Biochemist: Which surface of this Bacteroidota ferredoxin does the antibody Fv cover?

Target: MHLFLCNGGSCKAKGAEESTLRIRSLLSEKGISDRVHTTITLCNGRCNDGPVVISQPDGIWFKEITADACMAFVNSYIMNGETPESIRLYKYGDAVVNTAEIKVGKAQVKKTK

Starting Fv: VH: EVQLVESGGGLVQPKGSLKLSCAASGFTDKIPSMNWVRQAPGKGLEWVARILSSYIGGVTYYADSVKDRFTISRDDSQSMLYLQMNNLKTEDTAMYYCVRFPFKYWGQGTSVTVSS VL: DIQMTQSPASLSASVGETVTITCRASGNVYGFLAWFQQKQGKSPQLLVYNAKNLADGVPSRFSGSGSGTQYSLKINSLQPEDFGSYYCQHTYHDPLTFGGGTKLEIK

Structure prediction before any mutation:
Amino acid sequence: MHLFLCNGGSCKAKGAEESTLRIRSLLSEKGISDRVHTTITLCNGRCNDGPVVISQPDGIWFKEITADACMAFVNSYIMNGETPESIRLYKYGDAVVNTAEIKVGKAQVKKTK
Amino acid sequence: EVQLVESGGGLVQPKGSLKLSCAASGFTDKIPSMNWVRQAPGKGLEWVARILSSYIGGVTYYADSVKDRFTISRDDSQSMLYLQMNNLKTEDTAMYYCVRFPFKYWGQGTSVTVSS
Amino acid sequence: DIQMTQSPASLSASVGETVTITCRASGNVYGFLAWFQQKQGKSPQLLVYNAKNLADGVPSRFSGSGSGTQYSLKINSLQPEDFGSYYCQHTYHDPLTFGGGTKLEIK
Repeated sequence: MHLFLCNGGSCKAKGAEESTLRIRSLLSEKGISDRVHTTITLCNGRCNDGPVVISQPDGIWFKEITADACMAFVNSYIMNGETPESIRLYKYGDAVVNTAEIKVGKAQVKKTK
Repeated sequence: EVQLVESGGGLVQPKGSLKLSCAASGFTDKIPSMNWVRQAPGKGLEWVARILSSYIGGVTYYADSVKDRFTISRDDSQSMLYLQMNNLKTEDTAMYYCVRFPFKYWGQGTSVTVSS
Repeated sequence: DIQMTQSPASLSASVGETVTITCRASGNVYGFLAWFQQKQGKSPQLLVYNAKNLADGVPSRFSGSGSGTQYSLKINSLQPEDFGSYYCQHTYHDPLTFGGGTKLEIK
């Protein structure tokens, strides 16, 4: 399993750094640090839903994984295989992949001449 | 419909071996952590073993009473869970249940009797 | 390992009464606690998960409560179908141990 831990500006403002430390500590405590790889990333475009965690190969994006939510995330999802709808943002295979809340990329402003 | 069906129980002598199987059907998602739970006649429930998802390497956990004698395994391609029981003791006599986390889905059980 | 101490071991009550069964964990289980009902000759059935959440199809007369090391299952207005055995189980840290059980009998 591979977890991508969003640490872009907005996710950091919502506590992503603390959540990262907490998740890694919980994985170690459960004895599975060698089975679950964690990668810190920059912004993943879902800043309003932060802290965001992305899990592969499941293809699930999780929202609002604050420090207080980390124990439930690790115990319920990682150890026990539950996928709570209350923290589920997107799963690969869902019919709708974008919402009105997704931050779109900025087009480059073309210079005249 | 979600179903779990255990098989492979029977009468076996002490120090013998037996392999239990659990066929899972009706699941539309990947198979999560799977468990064996047993219940001796007239007694309470005892958790026996757990195997995690293959996505985290199928890590296994065992109750102390069965550690080094029992081996839990899974074959996700055939939707099967197994419990290999070696060096059986009379204390292992029980109904054995296959249980999918979050412990909502239980099989009907398969009976194991360890007796001379 | 976390041990679950369930009480009482047996309980007699009449239809319409309210009963409470308790479980004490030897260490914090952080609300990762389930309750099961088992009728004689049948597989156990999940009633409550994560301490307070009713499983699908479970009547609202069942409720779970507690935190830390102390948890309870309350059954309001007992019905004839509620008699049987009840078990708690923590799902926090392996081994996922069960309580010793409570046999609920008709008075």

Structural biologist: A largely helical patch around E29, K30 and M71 to N80, bordered by M1 and loop residues such as R35, D58 and E82. Binder residues carry HC or LC, for heavy or light chain, and are numbered sequentially along each; bare residues are the target's. The structures and all shifts in binding come from computation, not experiment.

Biochemist: What does HC P32D/I56V/F101W with LC H93L do?

Structural biologist: It comes out ahead in the prediction and becomes the running best. LC L93 rests against E29 and K30, which histidine only grazed. HC V56 loses I78, while HC D32 and HC W101 keep their predecessors' contacts. Hydrogen bonds form from HC S33 to N80 and LC Y92 to E29, though HC R50 loses one to M79. No single substitution can take the credit.

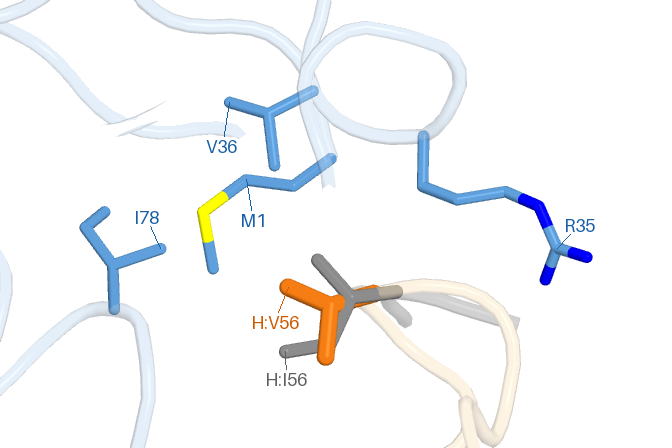
HC I56V near M1, V36 and I78, with the old side chain gray, the new orange and target residues blue. These views use one predicted model apiece and draw its polar contacts as dashes; only those that persist from model to model count as bonds in the text.

Biochemist: And HC R50L/Y55A/P102A with LC Y92K?

Structural biologist: Far behind in the prediction, with no reliable placement on the target. It removes the side chains that hydrogen-bond to N80 and E29, plus the ring lying against P57 and D58, any of which could matter.

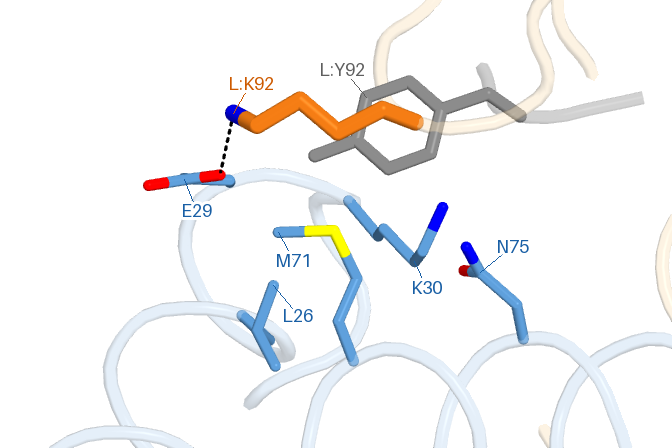
LC Y92K near E29, K30 and M71.

Biochemist: What about HC Y55F/G57E with LC Y30R/T91V?

Structural biologist: This variant comes out far behind, and its contacts are too uncertain to read. In the running best, HC G57 bonds to R35 through its backbone, perhaps in a geometry that suits glycine.

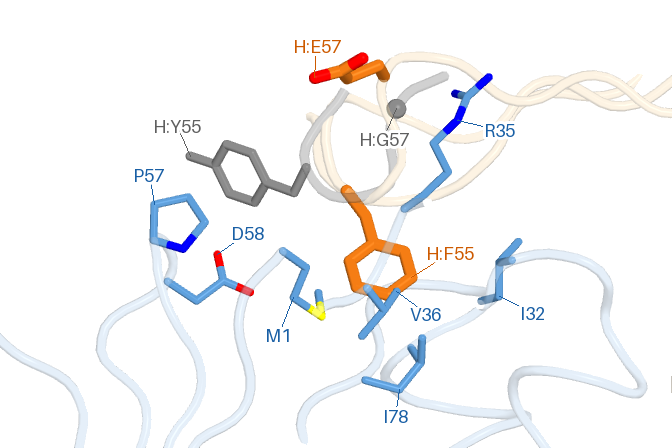
HC Y55F/G57E overlaid on the earlier pose, near M1, R35 and D58.

Biochemist: How does HC L52I/Y55G/V59E with LC Y30H fare?

Structural biologist: The prediction puts it far behind, without a dependable binding mode. All four original residues pack against the target. Placing a charge beside hydrophobic I32, where HC V59 sits, may be one cost.

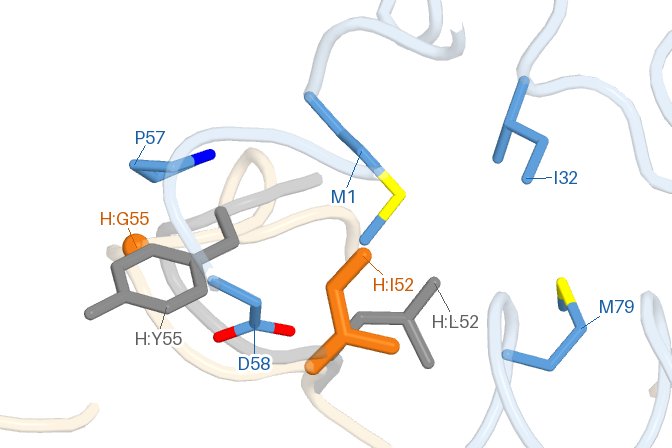
HC L52I/Y55G overlaid on the earlier pose, near P57, D58 and M79.

Biochemist: And HC Y55N/V59N/W101H with LC F32N?

Structural biologist: Also far behind, with no trustworthy complex. Polar side chains replace those covering P57, I32 and M71, which plausibly sacrifices hydrophobic burial.

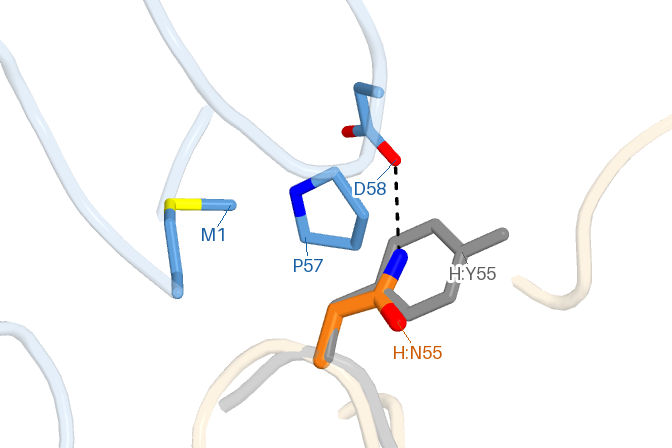
HC Y55N near M1, P57 and D58.

Biochemist: What happens with HC K30H/W101S and LC Y30L/T91A?

Structural biologist: It comes out behind. LC L30 scarcely reaches M71, HC S101 keeps N80 but loses E82, and the HC S33 hydrogen bond gained earlier disappears. LC A91 preserves the backbone bond to N75, and HC position 30 makes no lasting contact either way.

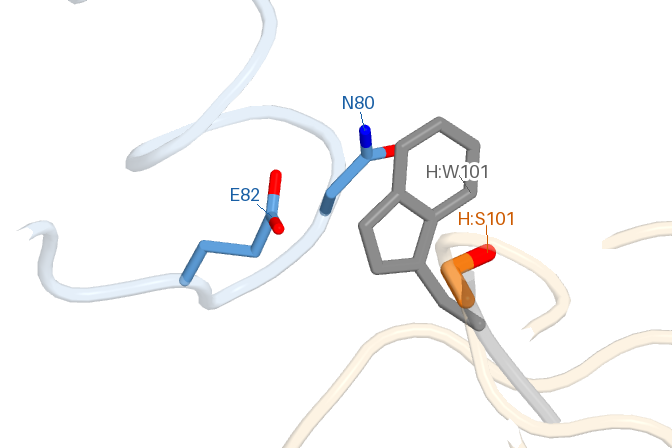
HC W101S near N80 and E82.

Biochemist: How about HC R50D/V56M with LC Y92I/L93F?

Structural biologist: That falls far behind in the prediction and cannot be placed reliably. The side chain bonding to N80 shortens and reverses charge, while LC I92 lacks a hydroxyl to offer E29.

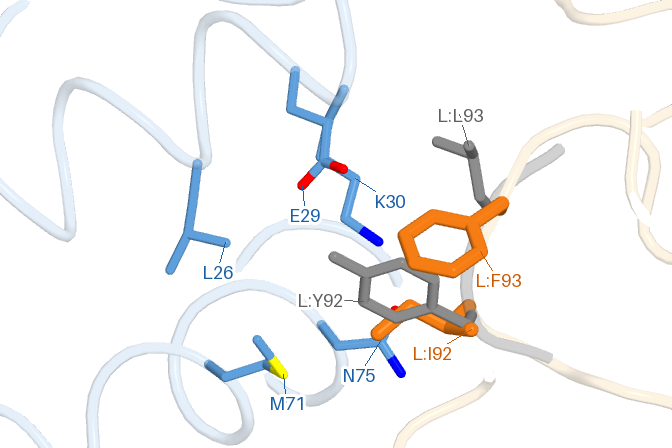
LC Y92I/L93F overlaid on the earlier pose, near E29, K30 and M71.

Biochemist: And HC D32L with LC F32Y?

Structural biologist: This pair comes out ahead and joins the running best. HC L32 settles against G81 and E82, where aspartate made little contact and may have been repelled by the glutamate. LC Y32 keeps the ring on M71 and N75 and adds a hydrogen bond to N75, as LC T91 loses its own. Either substitution could be responsible.

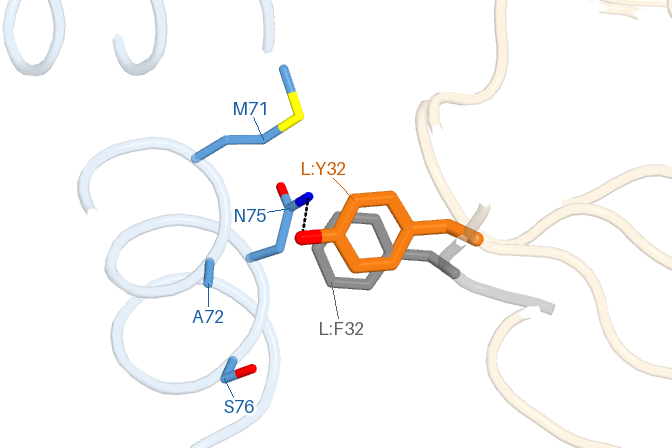
LC F32Y near M71, A72 and N75.

Biochemist: What does HC Y55F with LC Y30S give?

Structural biologist: It lands behind the new running best. HC F55 still touches D58 but loses P57 and the backbone bond to M1. LC S30 only brushes M71, and a new bond from LC Y32 to the A72 backbone apparently cannot compensate.

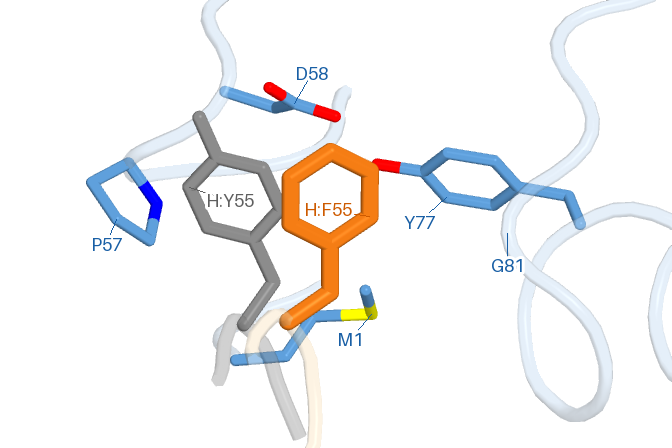
HC Y55F near M1, P57 and D58.

Biochemist: And HC L32Y/Y55L/W101L with LC Y92G?

Structural biologist: Far behind, with the binding mode unresolved. Glycine removes the ring spanning E29 and M71, and HC L101 cannot reproduce tryptophan's side-chain hydrogen bond to E82.

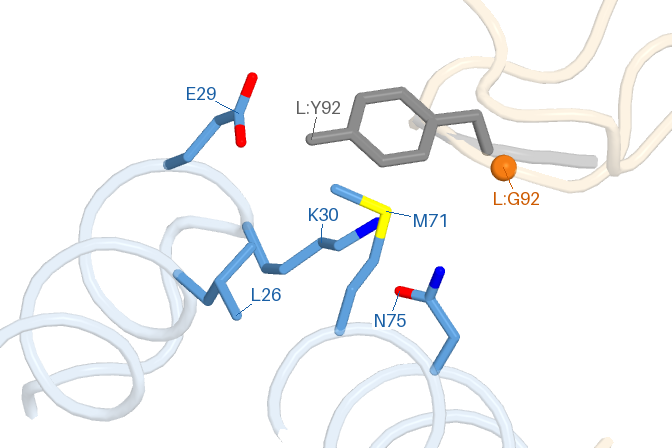
LC Y92G overlaid on the earlier pose, near E29, K30 and M71.

Biochemist: What about LC Y32R/D94W?

Structural biologist: The prediction leaves it far behind, with no convincing arrangement. A flexible cation replaces the ring on M71 and N75, and a bulky indole replaces an aspartate that grazed M79. Either might disturb the fit.

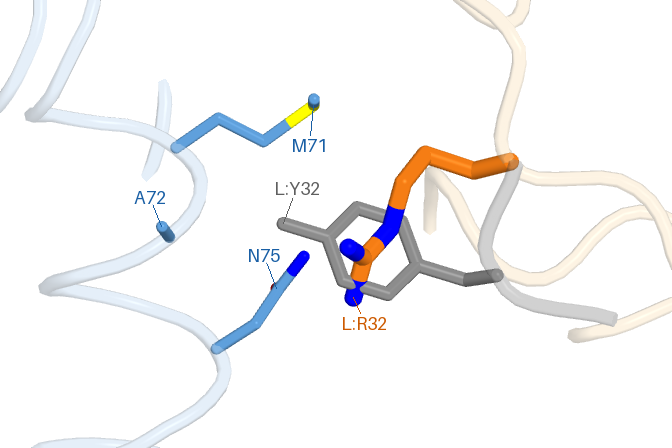
LC Y32R near M71, A72 and N75.

Biochemist: How does HC W101I with LC Y30A compare?

Structural biologist: It comes out behind. HC I101 loses N80 and hardly reaches E82, while LC A30 lets go of M71. Hydrogen bonds from HC S33 to N80 and LC Y92 to E29 also disappear, so both chains give up contacts.

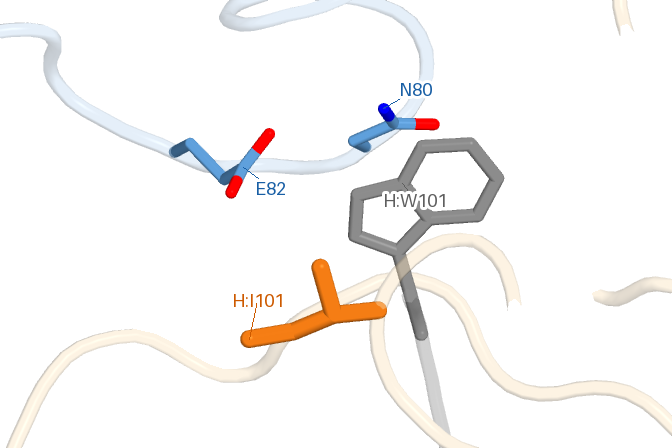
HC W101I near N80 and E82.

Biochemist: And HC L32A/R50T?

Structural biologist: That pair is far behind in the prediction, its placement uncertain. Both side chains shorten, probably forfeiting leucine's packing on G81 and E82 and arginine's hydrogen bond to N80.

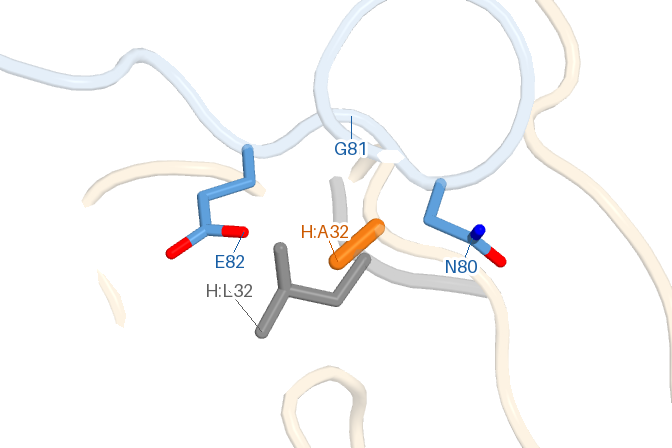
HC L32A near N80, G81 and E82.

Biochemist: What does HC S33A/S53K/Y55S/W101A do?

Structural biologist: It comes out far ahead and becomes the running best. Where serine made no lasting contact, HC K53 in CDR-H2 forms a salt bridge with D58 and lies along Y77 and G81. HC S55 also hydrogen-bonds to D58, keeping P57 and the backbone bond to M1. HC A33 and HC A101 give up side-chain hydrogen bonds but pack against N80, and HC P102 now meets E82. Pairing D58 with a cation and a hydroxyl is a plausible explanation, though the four substitutions are never separated.

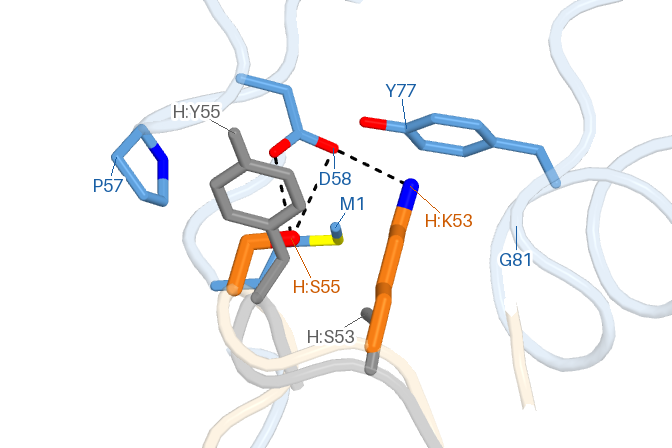
HC S53K/Y55S near M1, P57, D58 and Y77.

Biochemist: And HC I31K with LC Y30H?

Structural biologist: It comes out about level, so the running best stays. HC position 31 has no stable contact before or after, and histidine covers M71 as tyrosine does, suggesting that another ring can serve.

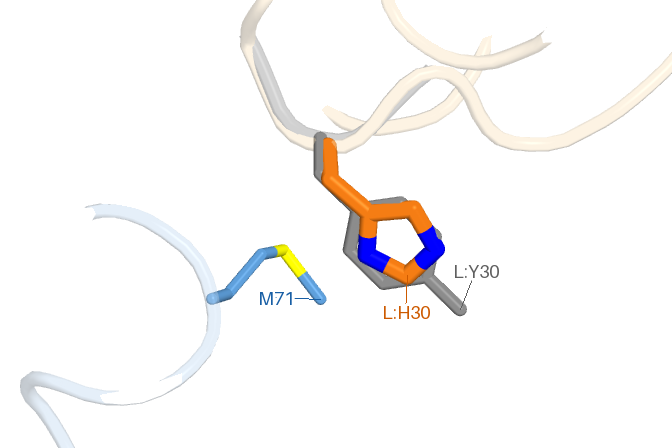
LC Y30H near M71.

Biochemist: How about HC R50N/L52M/A101Q with LC Y30L?

Structural biologist: Far behind, with no dependable structure to inspect. The heavy-chain substitutions all alter residues touching M79 or N80, so the fit there may be disrupted.

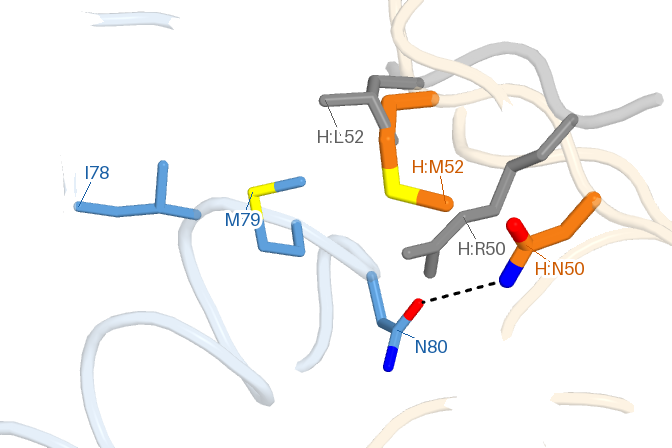
HC R50N/L52M near I78, M79 and N80.

Biochemist: What happens with HC L52G/V56T/G57S/P102G?

Structural biologist: It drops far behind in the prediction. HC G52 and HC R50 no longer pack against M79, although the arginine bonds to its backbone. HC S57 loses the backbone bond to R35, and HC G102 only skims E82, while HC T56 keeps M1. The new glycines may also loosen the loops.

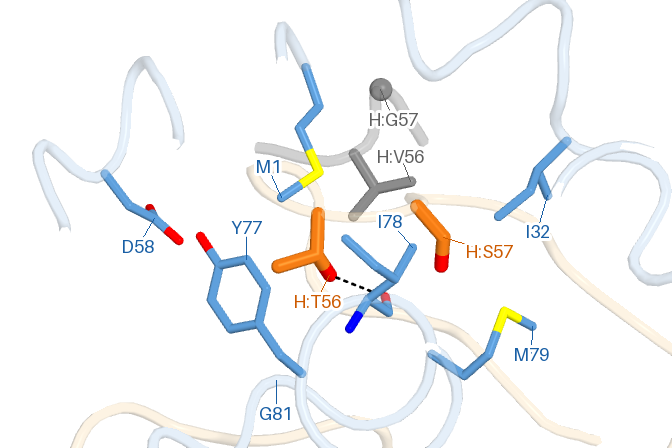
HC V56T/G57S near M1, I32 and I78.

Biochemist: And HC L52N/K53G/A101V with LC Y32D?

Structural biologist: It comes out far behind and finds no reliable pose. The likely costs are losing the lysine paired with D58 and putting polar groups against M79 and M71.

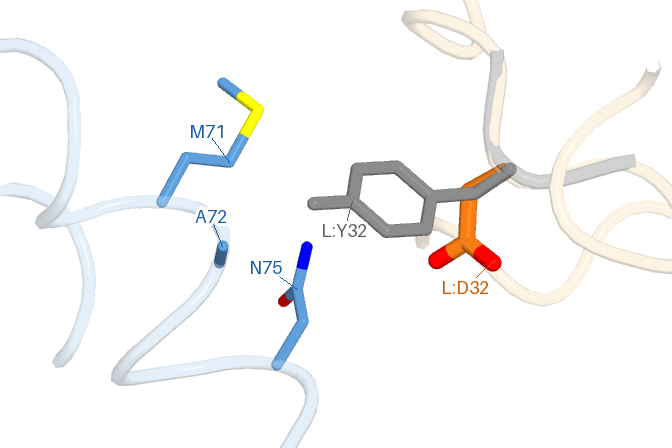
LC Y32D overlaid on the earlier pose, near M71, A72 and N75.

Biochemist: Which design is best overall?

Structural biologist: The one carrying HC P32L/S33A/S53K/Y55S/I56V/F101A and LC F32Y/H93L. It comes out far ahead of the start, with a confidently predicted interface.

Final Fv: VH: EVQLVESGGGLVQPKGSLKLSCAASGFTDKILAMNWVRQAPGKGLEWVARILKSSVGGVTYYADSVKDRFTISRDDSQSMLYLQMNNLKTEDTAMYYCVRAPFKYWGQGTSVTVSS VL: DIQMTQSPASLSASVGETVTITCRASGNVYGYLAWFQQKQGKSPQLLVYNAKNLADGVPSRFSGSGSGTQYSLKINSLQPEDFGSYYCQHTYLDPLTFGGGTKLEIK

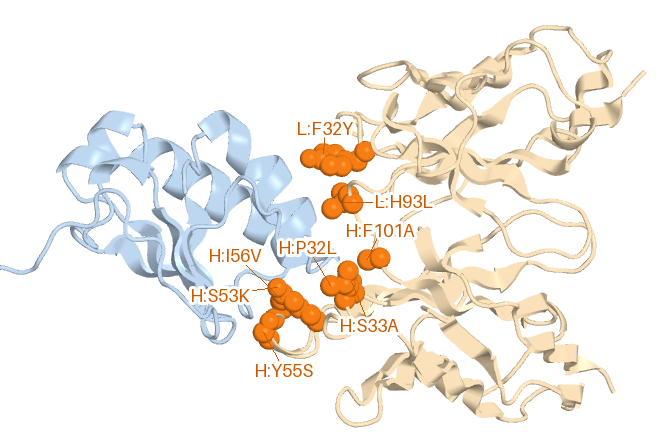
The final complex, target pale blue and binder pale orange, with side chains that differ from the start as orange spheres.

Biochemist: So what does this target want from a binder?

Structural biologist: The predictions favor polar partners for D58, namely cationic HC K53 and small, hydroxyl-bearing HC S55. They favor hydrophobic cover for two methionines: HC L52 and HC Y61 on M79, and rings at LC positions 30, 32 and 92 on M71. HC R50 supplies a long hydrogen-bond donor for N80, and LC Y92 a hydroxyl for E29. HC L32, HC V59, HC P102 and LC L93 add nonpolar packing, while alanine suffices at HC positions 33 and 101 in this combination.

They argue for preserving the backbone bonds to M1, R35 and N80, and against shrinking or charging the hydrophobic residues around M71 and M79. Every variant replacing HC R50, HC L52, HC G57, HC V59 or LC Y92 comes out far behind, though always with other substitutions present, so each residue's importance remains an inference.